# A helical minibinder against proteasome assembly chaperone 4

The starting design is a 90-residue minibinder that lays two helices across the strands and adjoining loops of its target, proteasome assembly chaperone 4.

Target: MEESRAAADADVSLHNFSARLWEQLVHFHVMRLTDSLFLWVGATPHLRNLAVAMCSRYDPIPVCTSLFGDTSDTTSTGLAQRLARKTSKQVFVSYNLSNTDSNFTLLVENRIKEEMETFPEKF

Starting design: NDDAGLSPEQRQMKHFLKILRQLYPIGWGIAPRARQIAKDLKAAVDRLEAEGDDPEALIKTEHAYDFYNWAYFQYLKLAAEAKLVLDANA

Folding the sequences together gives this model.
């Protein structure tokens, strides 16, 4: 009993992929933890912001907050909230592209969802 | 440029490890905004308890404190896991 729960809690998986979206080469990095997920999206390897969201058992909308970075930019918190709802997991997101146009960020989000469908074990 | 001779997969992983190093809290990467917000909320909870004249504000402030305190500890957990990944790939 305790051994199987401990082994499940120790599982960490790293997954990397890229996509060309609107002539931008976008890199995606995923670290899956036992009950949470870290997603980084960007180009150059800088961590400029971080948001977290988690599902609430009392509210269908996940709670979320910015942990650091520019609070006027809601891209990371919005993405974290939507992905936490989809996965029923605690999700950390760092969005590091200067392009925050809603049509572009929709392409980014859809590419993440496609990867989740293809490789569900990596999320 | 240290990327000479690396496979595309190795370059992607090297890129990821650079990002994970920024999460690990040697000198930076702890989420100081959430920590400060939680500290300010804890002080507000203490004042509302001592005054005892606004129970609705106390409940709302306690819930806010719990959420931001949770967020701070979630960041610490993430940073600790990043450290383990970095050590495994050292």
């Amino acid at each position: 009993m305790e051994e199987s729960r401990a082994a499940a809690d120790a599982d960490v998986s790293l997954h990397n992929f890229s996509a060309r979206l609107w002539e931008q080469l976008v890199h995606f990095h995923v670290m899956r933890l036992t009950d949470s997920l870290f997603l980084w999206v960007g180009a150059t390897p800088h961590l400029r912001n971080l948001a977290v969201a988690m599902c609430s058992r009392y509210d269908p909308i996940p709670v979320c907050t910015s942990l650091f970075g520019d609070t006027s930019d809601t891209t990371s918190t919005g993405l974290a909230q939507r992905l936490a709802r989809k996965t029923s997991k605690q999700v950390f997101v760092s969005y590091n592209l200067s392009n925050t146009d809603s049509n572009f960020t929709l392409l980014v989000e859809n590419r993440i969802k496609e990867e989740m469908e293809t490789f569900p074990e990596k999320f | 440029n240290d990327d000479a001779g690396l496979s595309p997969e190795q370059r992607q992983m090297k890129h990821f490890l650079k990002i994970l190093r920024q999460l690990y809290p040697i000198g930076w990467g702890i989420a100081p905004r959430a920590r400060q917000i939680a500290k300010d909320l804890k002080a507000a909870v203490d004042r509302l308890e001592a005054e005892g004249d606004d129970p609705e504000a106390l409940i709302k402030t306690e819930h806010a404190y719990d959420f931001y305190n949770w967020a701070y500890f979630q960041y610490l957990k993430l940073a600790a896991e990043a450290k383990l990944v970095l050590d495994a790939n050292a």

On the binder's first helix, His15, Phe16 and Ile19 gather around target His29, while Gln22 hydrogen-bonds to the backbone of a target loop. The second helix runs from Phe67 and Tyr68, against target Thr65, to Val85, against target Leu14.

All structures and effects on binding here are computed, so they are plausible estimates rather than measurements. Each variant is made from, and compared with, the incumbent, the best design so far.

## The second helix and the interface edges

Is A79V an upgrade?

Prediction: Yes, an upgrade, and the variant becomes the incumbent. Neither alanine nor valine keeps a steady hold on the target here. Elsewhere, binder Arg33 gains hydrogen bonds to target Ser66 and the Gly69 backbone, so the effect may be indirect.

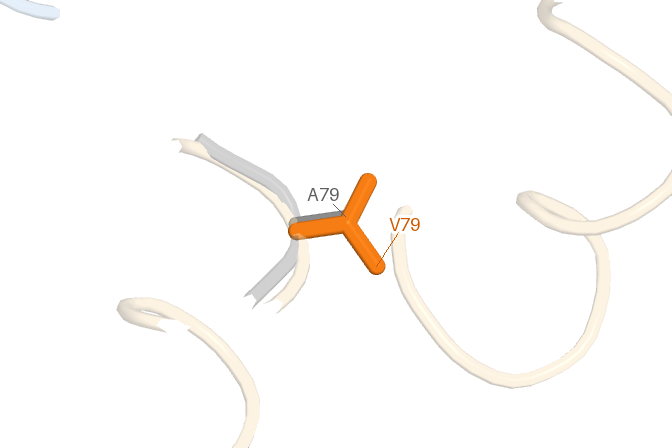
A79V, with the old side chain gray and the new one orange; target residues, blue in close-ups, are too distant to appear. Each close-up shows one of several predicted models, with close polar atoms joined by dashes; the text counts only contacts that most of the models share.

What do D66E and E81R do to the interaction?

Prediction: Nothing notable; the modelled interaction holds and the incumbent stays. Binder position 66 makes no lasting contact in either form. Arg81 rests against target Leu33 as glutamate did, suggesting that charge matters little there.

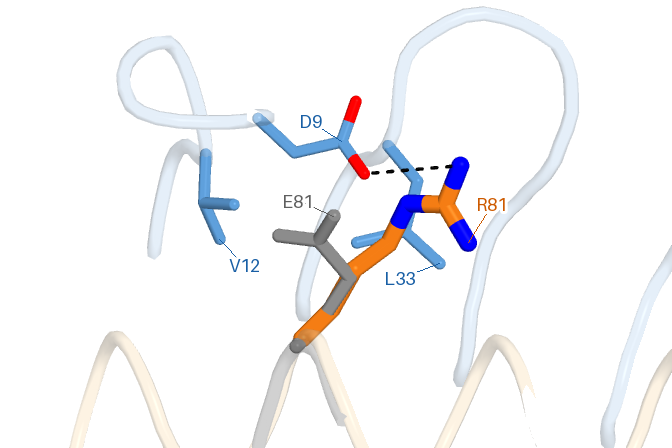
E81R with target Asp9, Val12 and Leu33.

Should M13N with R33S be avoided?

Prediction: Not necessarily; the pair is neutral and is not kept. Binder Asn13 trades packing against target Leu14 for a hydrogen bond to Asn16. Binder Ser33 gives up arginine's contacts with target Ser66, Phe68 and Gly69. These may be dispensable, or offset by new hydrogen bonds elsewhere.

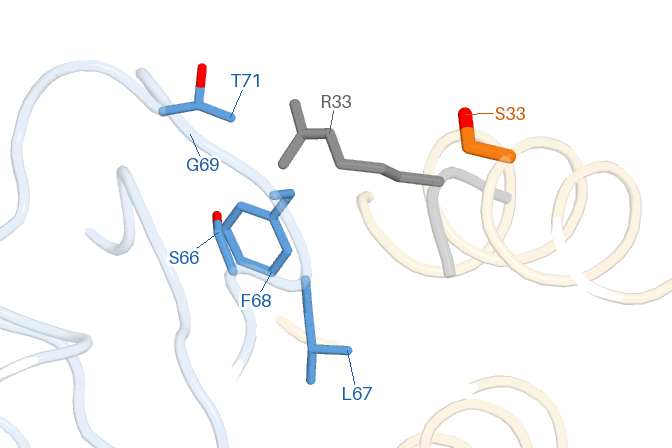
R33S with target Ser66, Phe68 and Gly69.

Is Y75T with E81A an upgrade?

Prediction: Yes, and both substitutions carry forward. Binder Tyr75 lay against target Leu50 and Leu67, whereas threonine only grazes Leu67 and Phe92. Binder Ala81 keeps target Leu33 and adds Val12 and Met31, a nonpolar patch that plausibly suits alanine better than a long, charged side chain. Binder Ile30 also reaches target Leu67, while binder Arg33 loses its earlier hydrogen bonds. Neither substitution can be credited alone.

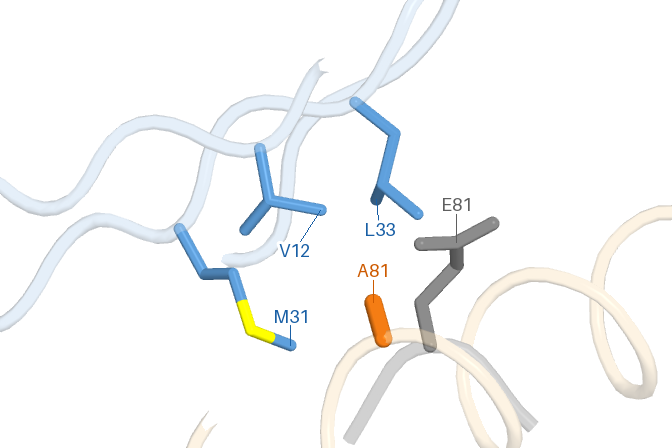
E81A with target Val12, Met31 and Leu33.

How do T75I and L78V affect the interaction?

Prediction: It is expected to hold, leaving the incumbent in place. Binder Ile75 settles against target Leu67 and Phe92, while the shorter Val78 keeps target Phe92 but loses Phe38. The gain and loss may cancel.

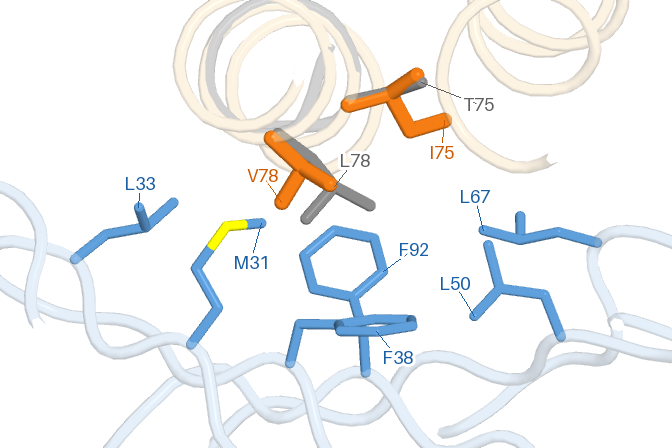
T75I and L78V with target Phe38, Leu67 and Phe92.

## The first helix and the strand around target His29

Is there reason to avoid F16M with L84K?

Prediction: Not especially; the pair is neutral and the incumbent stands. Binder Met16 retains target His29 and Phe38 but loses the ring's contacts with Leu14, Val30 and Met31. Binder position 84, which only brushed target Val12, now hydrogen-bonds to the Asp9 backbone.

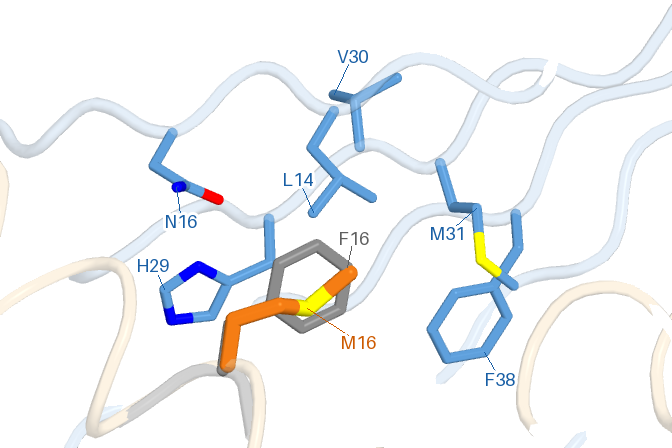
F16M with target Leu14, His29, Met31 and Phe38.

Is Q12M an upgrade?

Prediction: No, more of a sidegrade, and it is set aside. Methionine stays against target Asn16 and exchanges glutamine's hydrogen bond to Ser18 for packing with Phe17, His27 and His29. Polar and nonpolar contacts seem to serve about equally here.

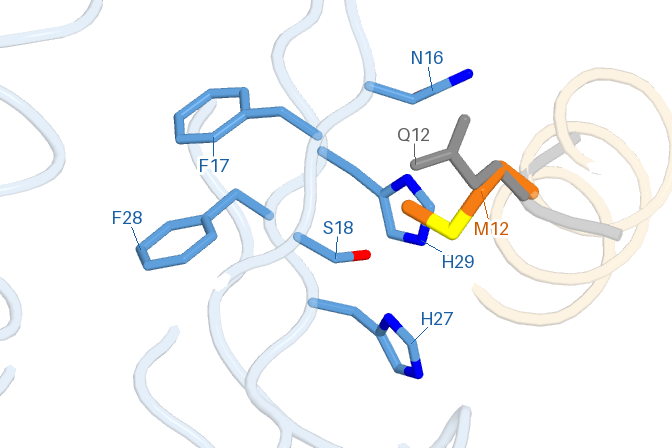
Q12M with target Asn16, Phe17, Ser18, His27 and His29.

What does F16S do to the interaction?

Prediction: Nothing notable; computed binding holds, as does the incumbent. Of phenylalanine's broad footprint, serine keeps only target His29. Binder Ile19 picks up target His29 and Phe38, perhaps compensating. A residue can touch much of the target and still be replaceable.

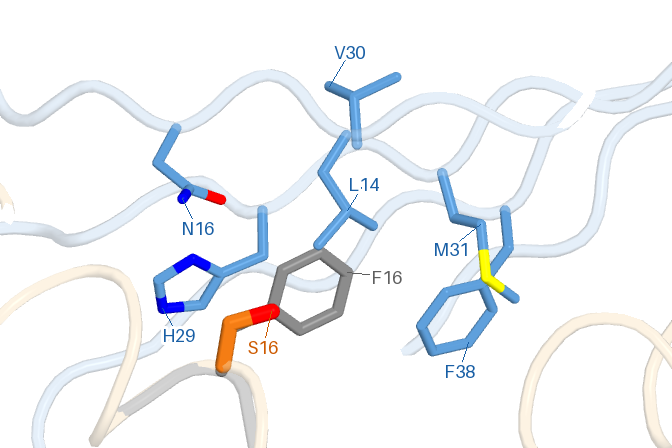
F16S with target Leu14, His29, Met31 and Phe38.

## The second helix, from target Thr65 and Phe92 outward

Should T75M with N89Q be avoided?

Prediction: Yes, modelled binding drops sharply, and the pair is discarded. Like threonine, binder Met75 only skims target Leu67 and Phe92, and binder position 89 stays unengaged. On the first helix, Leu23 loses target Phe38 and Arg33 loses a hydrogen bond to the target Leu67 backbone, while binder Ile19 and Ile26 gain target Leu47. The binder may have shifted, but the local contacts do not explain the drop.

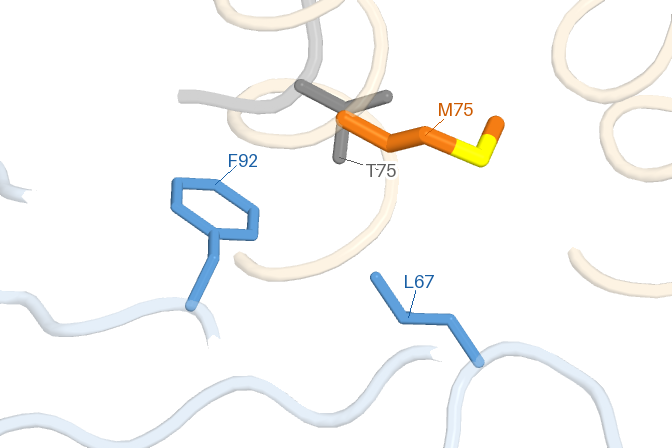
T75M with target Leu67 and Phe92.

Is Y68N an upgrade?

Prediction: No, a large downgrade, so Tyr68 stays. The incumbent's tyrosine hydrogen-bonds to target Thr65, whereas asparagine finds no stable partner, presumably because it is too short. Binder Leu23 again loses target Phe38, suggesting a disturbance that reaches the other helix.

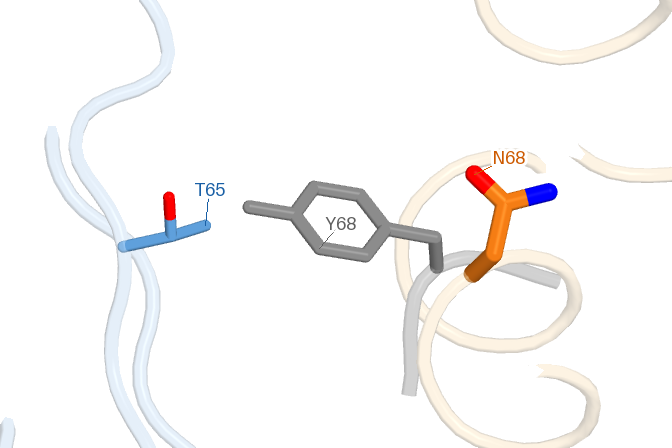
Y68N with target Thr65.

What do W28K and Q74A do to the interaction?

Prediction: They tighten the modelled interaction, giving a new incumbent. Binder Ala74 keeps target Phe92 but gives up glutamine's contact with Gln90. Neither tryptophan nor lysine at binder position 28 steadily engages the target, and binder Arg33 loses its bond to the target Leu67 backbone. These contacts neither explain the gain nor show which substitution supplies it.

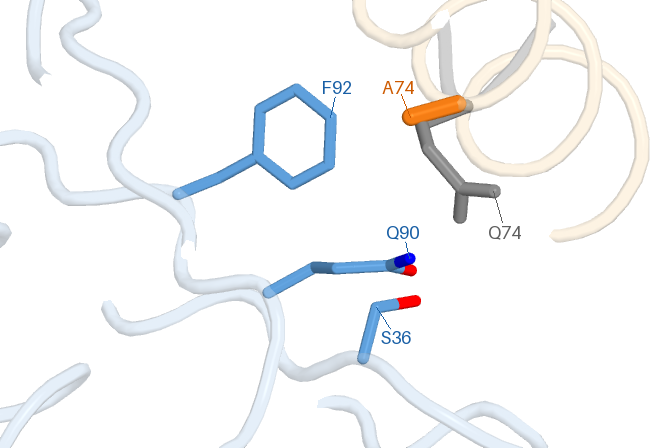
Q74A with target Ser36, Gln90 and Phe92.

Is A88F one to avoid?

Prediction: Not necessarily; it is neutral and is not adopted. Phenylalanine reaches target Ala8, where the binder's alanine had no regular contact, but this peripheral packing appears to add little.

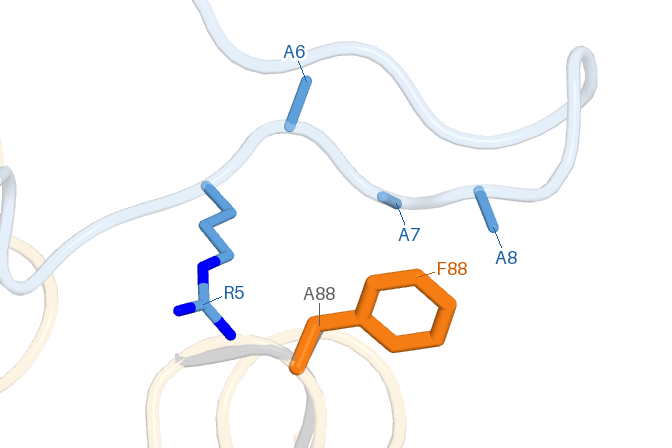
A88F with target Arg5, Ala6, Ala7 and Ala8.

## The strands around target Phe38 and Met54

Is I19F with H63I an upgrade?

Prediction: No, a steep downgrade, and the incumbent remains. Binder Phe19 keeps target His29 and Trp40 but swaps Pro45 for Phe38. Nearby, binder Phe16 loses target Val30 and Phe38, and binder Met13 loses target Leu14, as though the new ring crowds its neighbours. Binder Ile63 also loses histidine's contact with target Tyr58, so either substitution could be responsible.

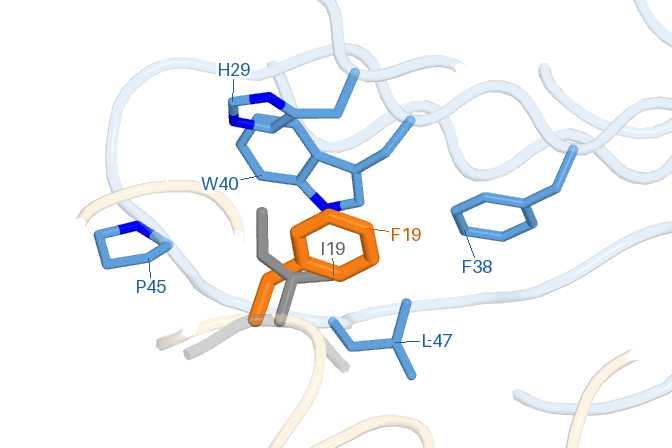
I19F with target His29, Phe38, Trp40 and Pro45.

How does K77E affect the interaction?

Prediction: Binding is expected to hold, and Lys77 stays. Lysine only grazed target Leu33; glutamate packs against it and hydrogen-bonds to the backbone of Thr34 and Asp35. Repulsion from the negative charge of target Asp35 may cancel that benefit.

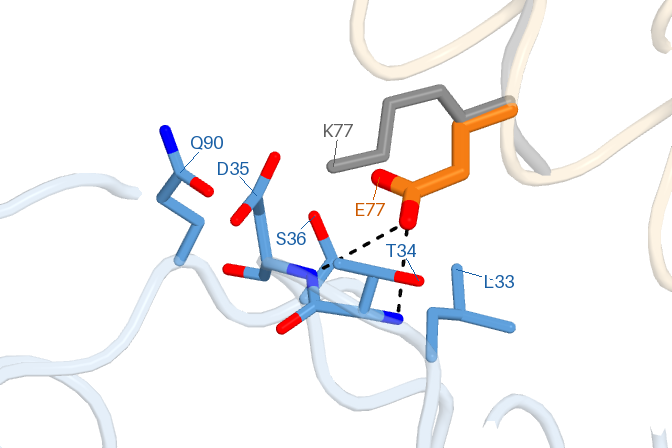
K77E with target Leu33, Thr34 and Asp35.

Should F16L with L78F be avoided?

Prediction: Yes, computed binding drops, and neither is kept. Binder Phe78 adds target Met31, Leu33, Ser36 and Leu37 to its contacts. However, binder Leu16 retains only target Leu14 and His29, and binder Leu20 loses target Met31. Since position 16 tolerates methionine and serine, crowding by Phe78 is a plausible cause, though it is not tested alone.

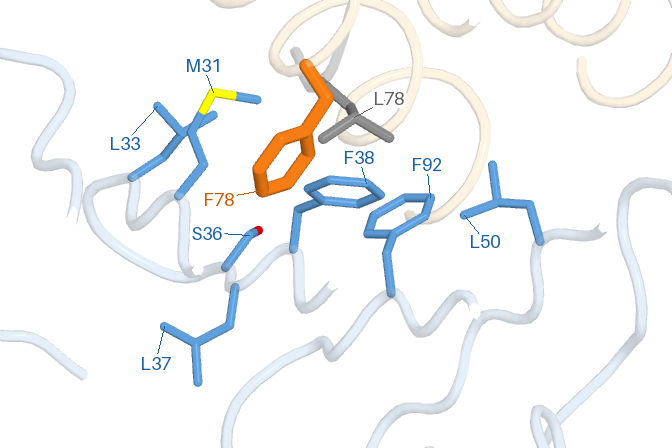
L78F with target Met31, Leu33, Phe38 and Phe92.

Is F67M with W70S an upgrade?

Prediction: No, a sidegrade that leaves the incumbent unchanged. Binder Met67 keeps target Val63 and Thr65 but loses Met54 and Cys64. Binder Ser70 keeps target Met54 but loses Val52 and Gln90. Neither aromatic ring seems essential.

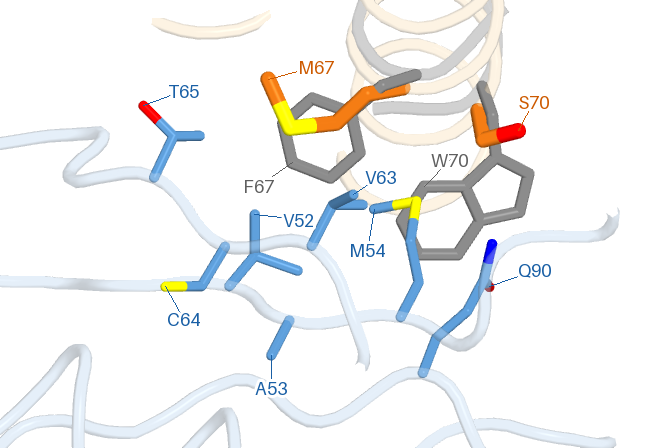
F67M and W70S with target Val52, Met54, Val63 and Thr65.

## The whole interface

The best design carries W28K, Q74A, Y75T, A79V and E81A. It is predicted to bind far better than the start, with a confidently modelled interface.

Final design: NDDAGLSPEQRQMKHFLKILRQLYPIGKGIAPRARQIAKDLKAAVDRLEAEGDDPEALIKTEHAYDFYNWAYFATLKLVAAAKLVLDANA

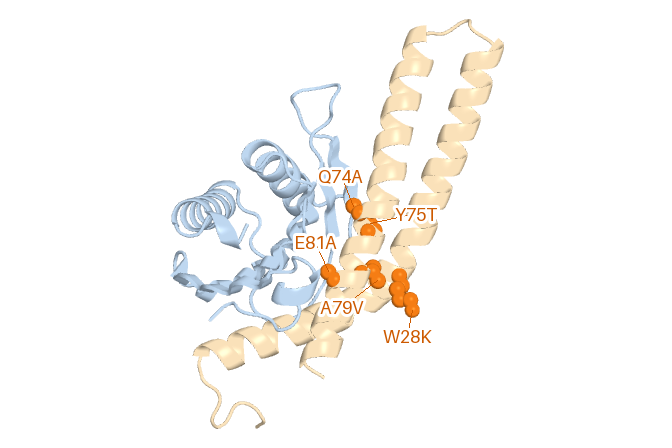
The final complex, with the target pale blue, the binder pale orange and side chains that differ from the start as orange spheres.

On the binder's first helix, the favored design sets His15 and Ile19 against target His29 and Trp40, Gln22 against the backbone of target Pro45 and Leu47, and Leu23 against target Phe38. Binder His15, Gln22 and Leu23 are never varied, so their value is inferred from contacts.

On the second helix, the predictions most clearly favor Tyr68, long enough to hydrogen-bond to target Thr65. They also favor Val79, a medium-sized aliphatic residue at 78, and small side chains at 74, 75 and 81, although the evidence for all but Val79 comes from paired substitutions. Binder positions 12, 16, 67 and 70 tolerate change, and added contacts at 77 or 88 bring no clear benefit.

The predictions argue against shortening Tyr68 to asparagine, and against the pairs T75M with N89Q, I19F with H63I, and F16L with L78F. Each pair enlarges a side chain facing the target's strands, suggesting that this surface prefers a compact fit to added bulk.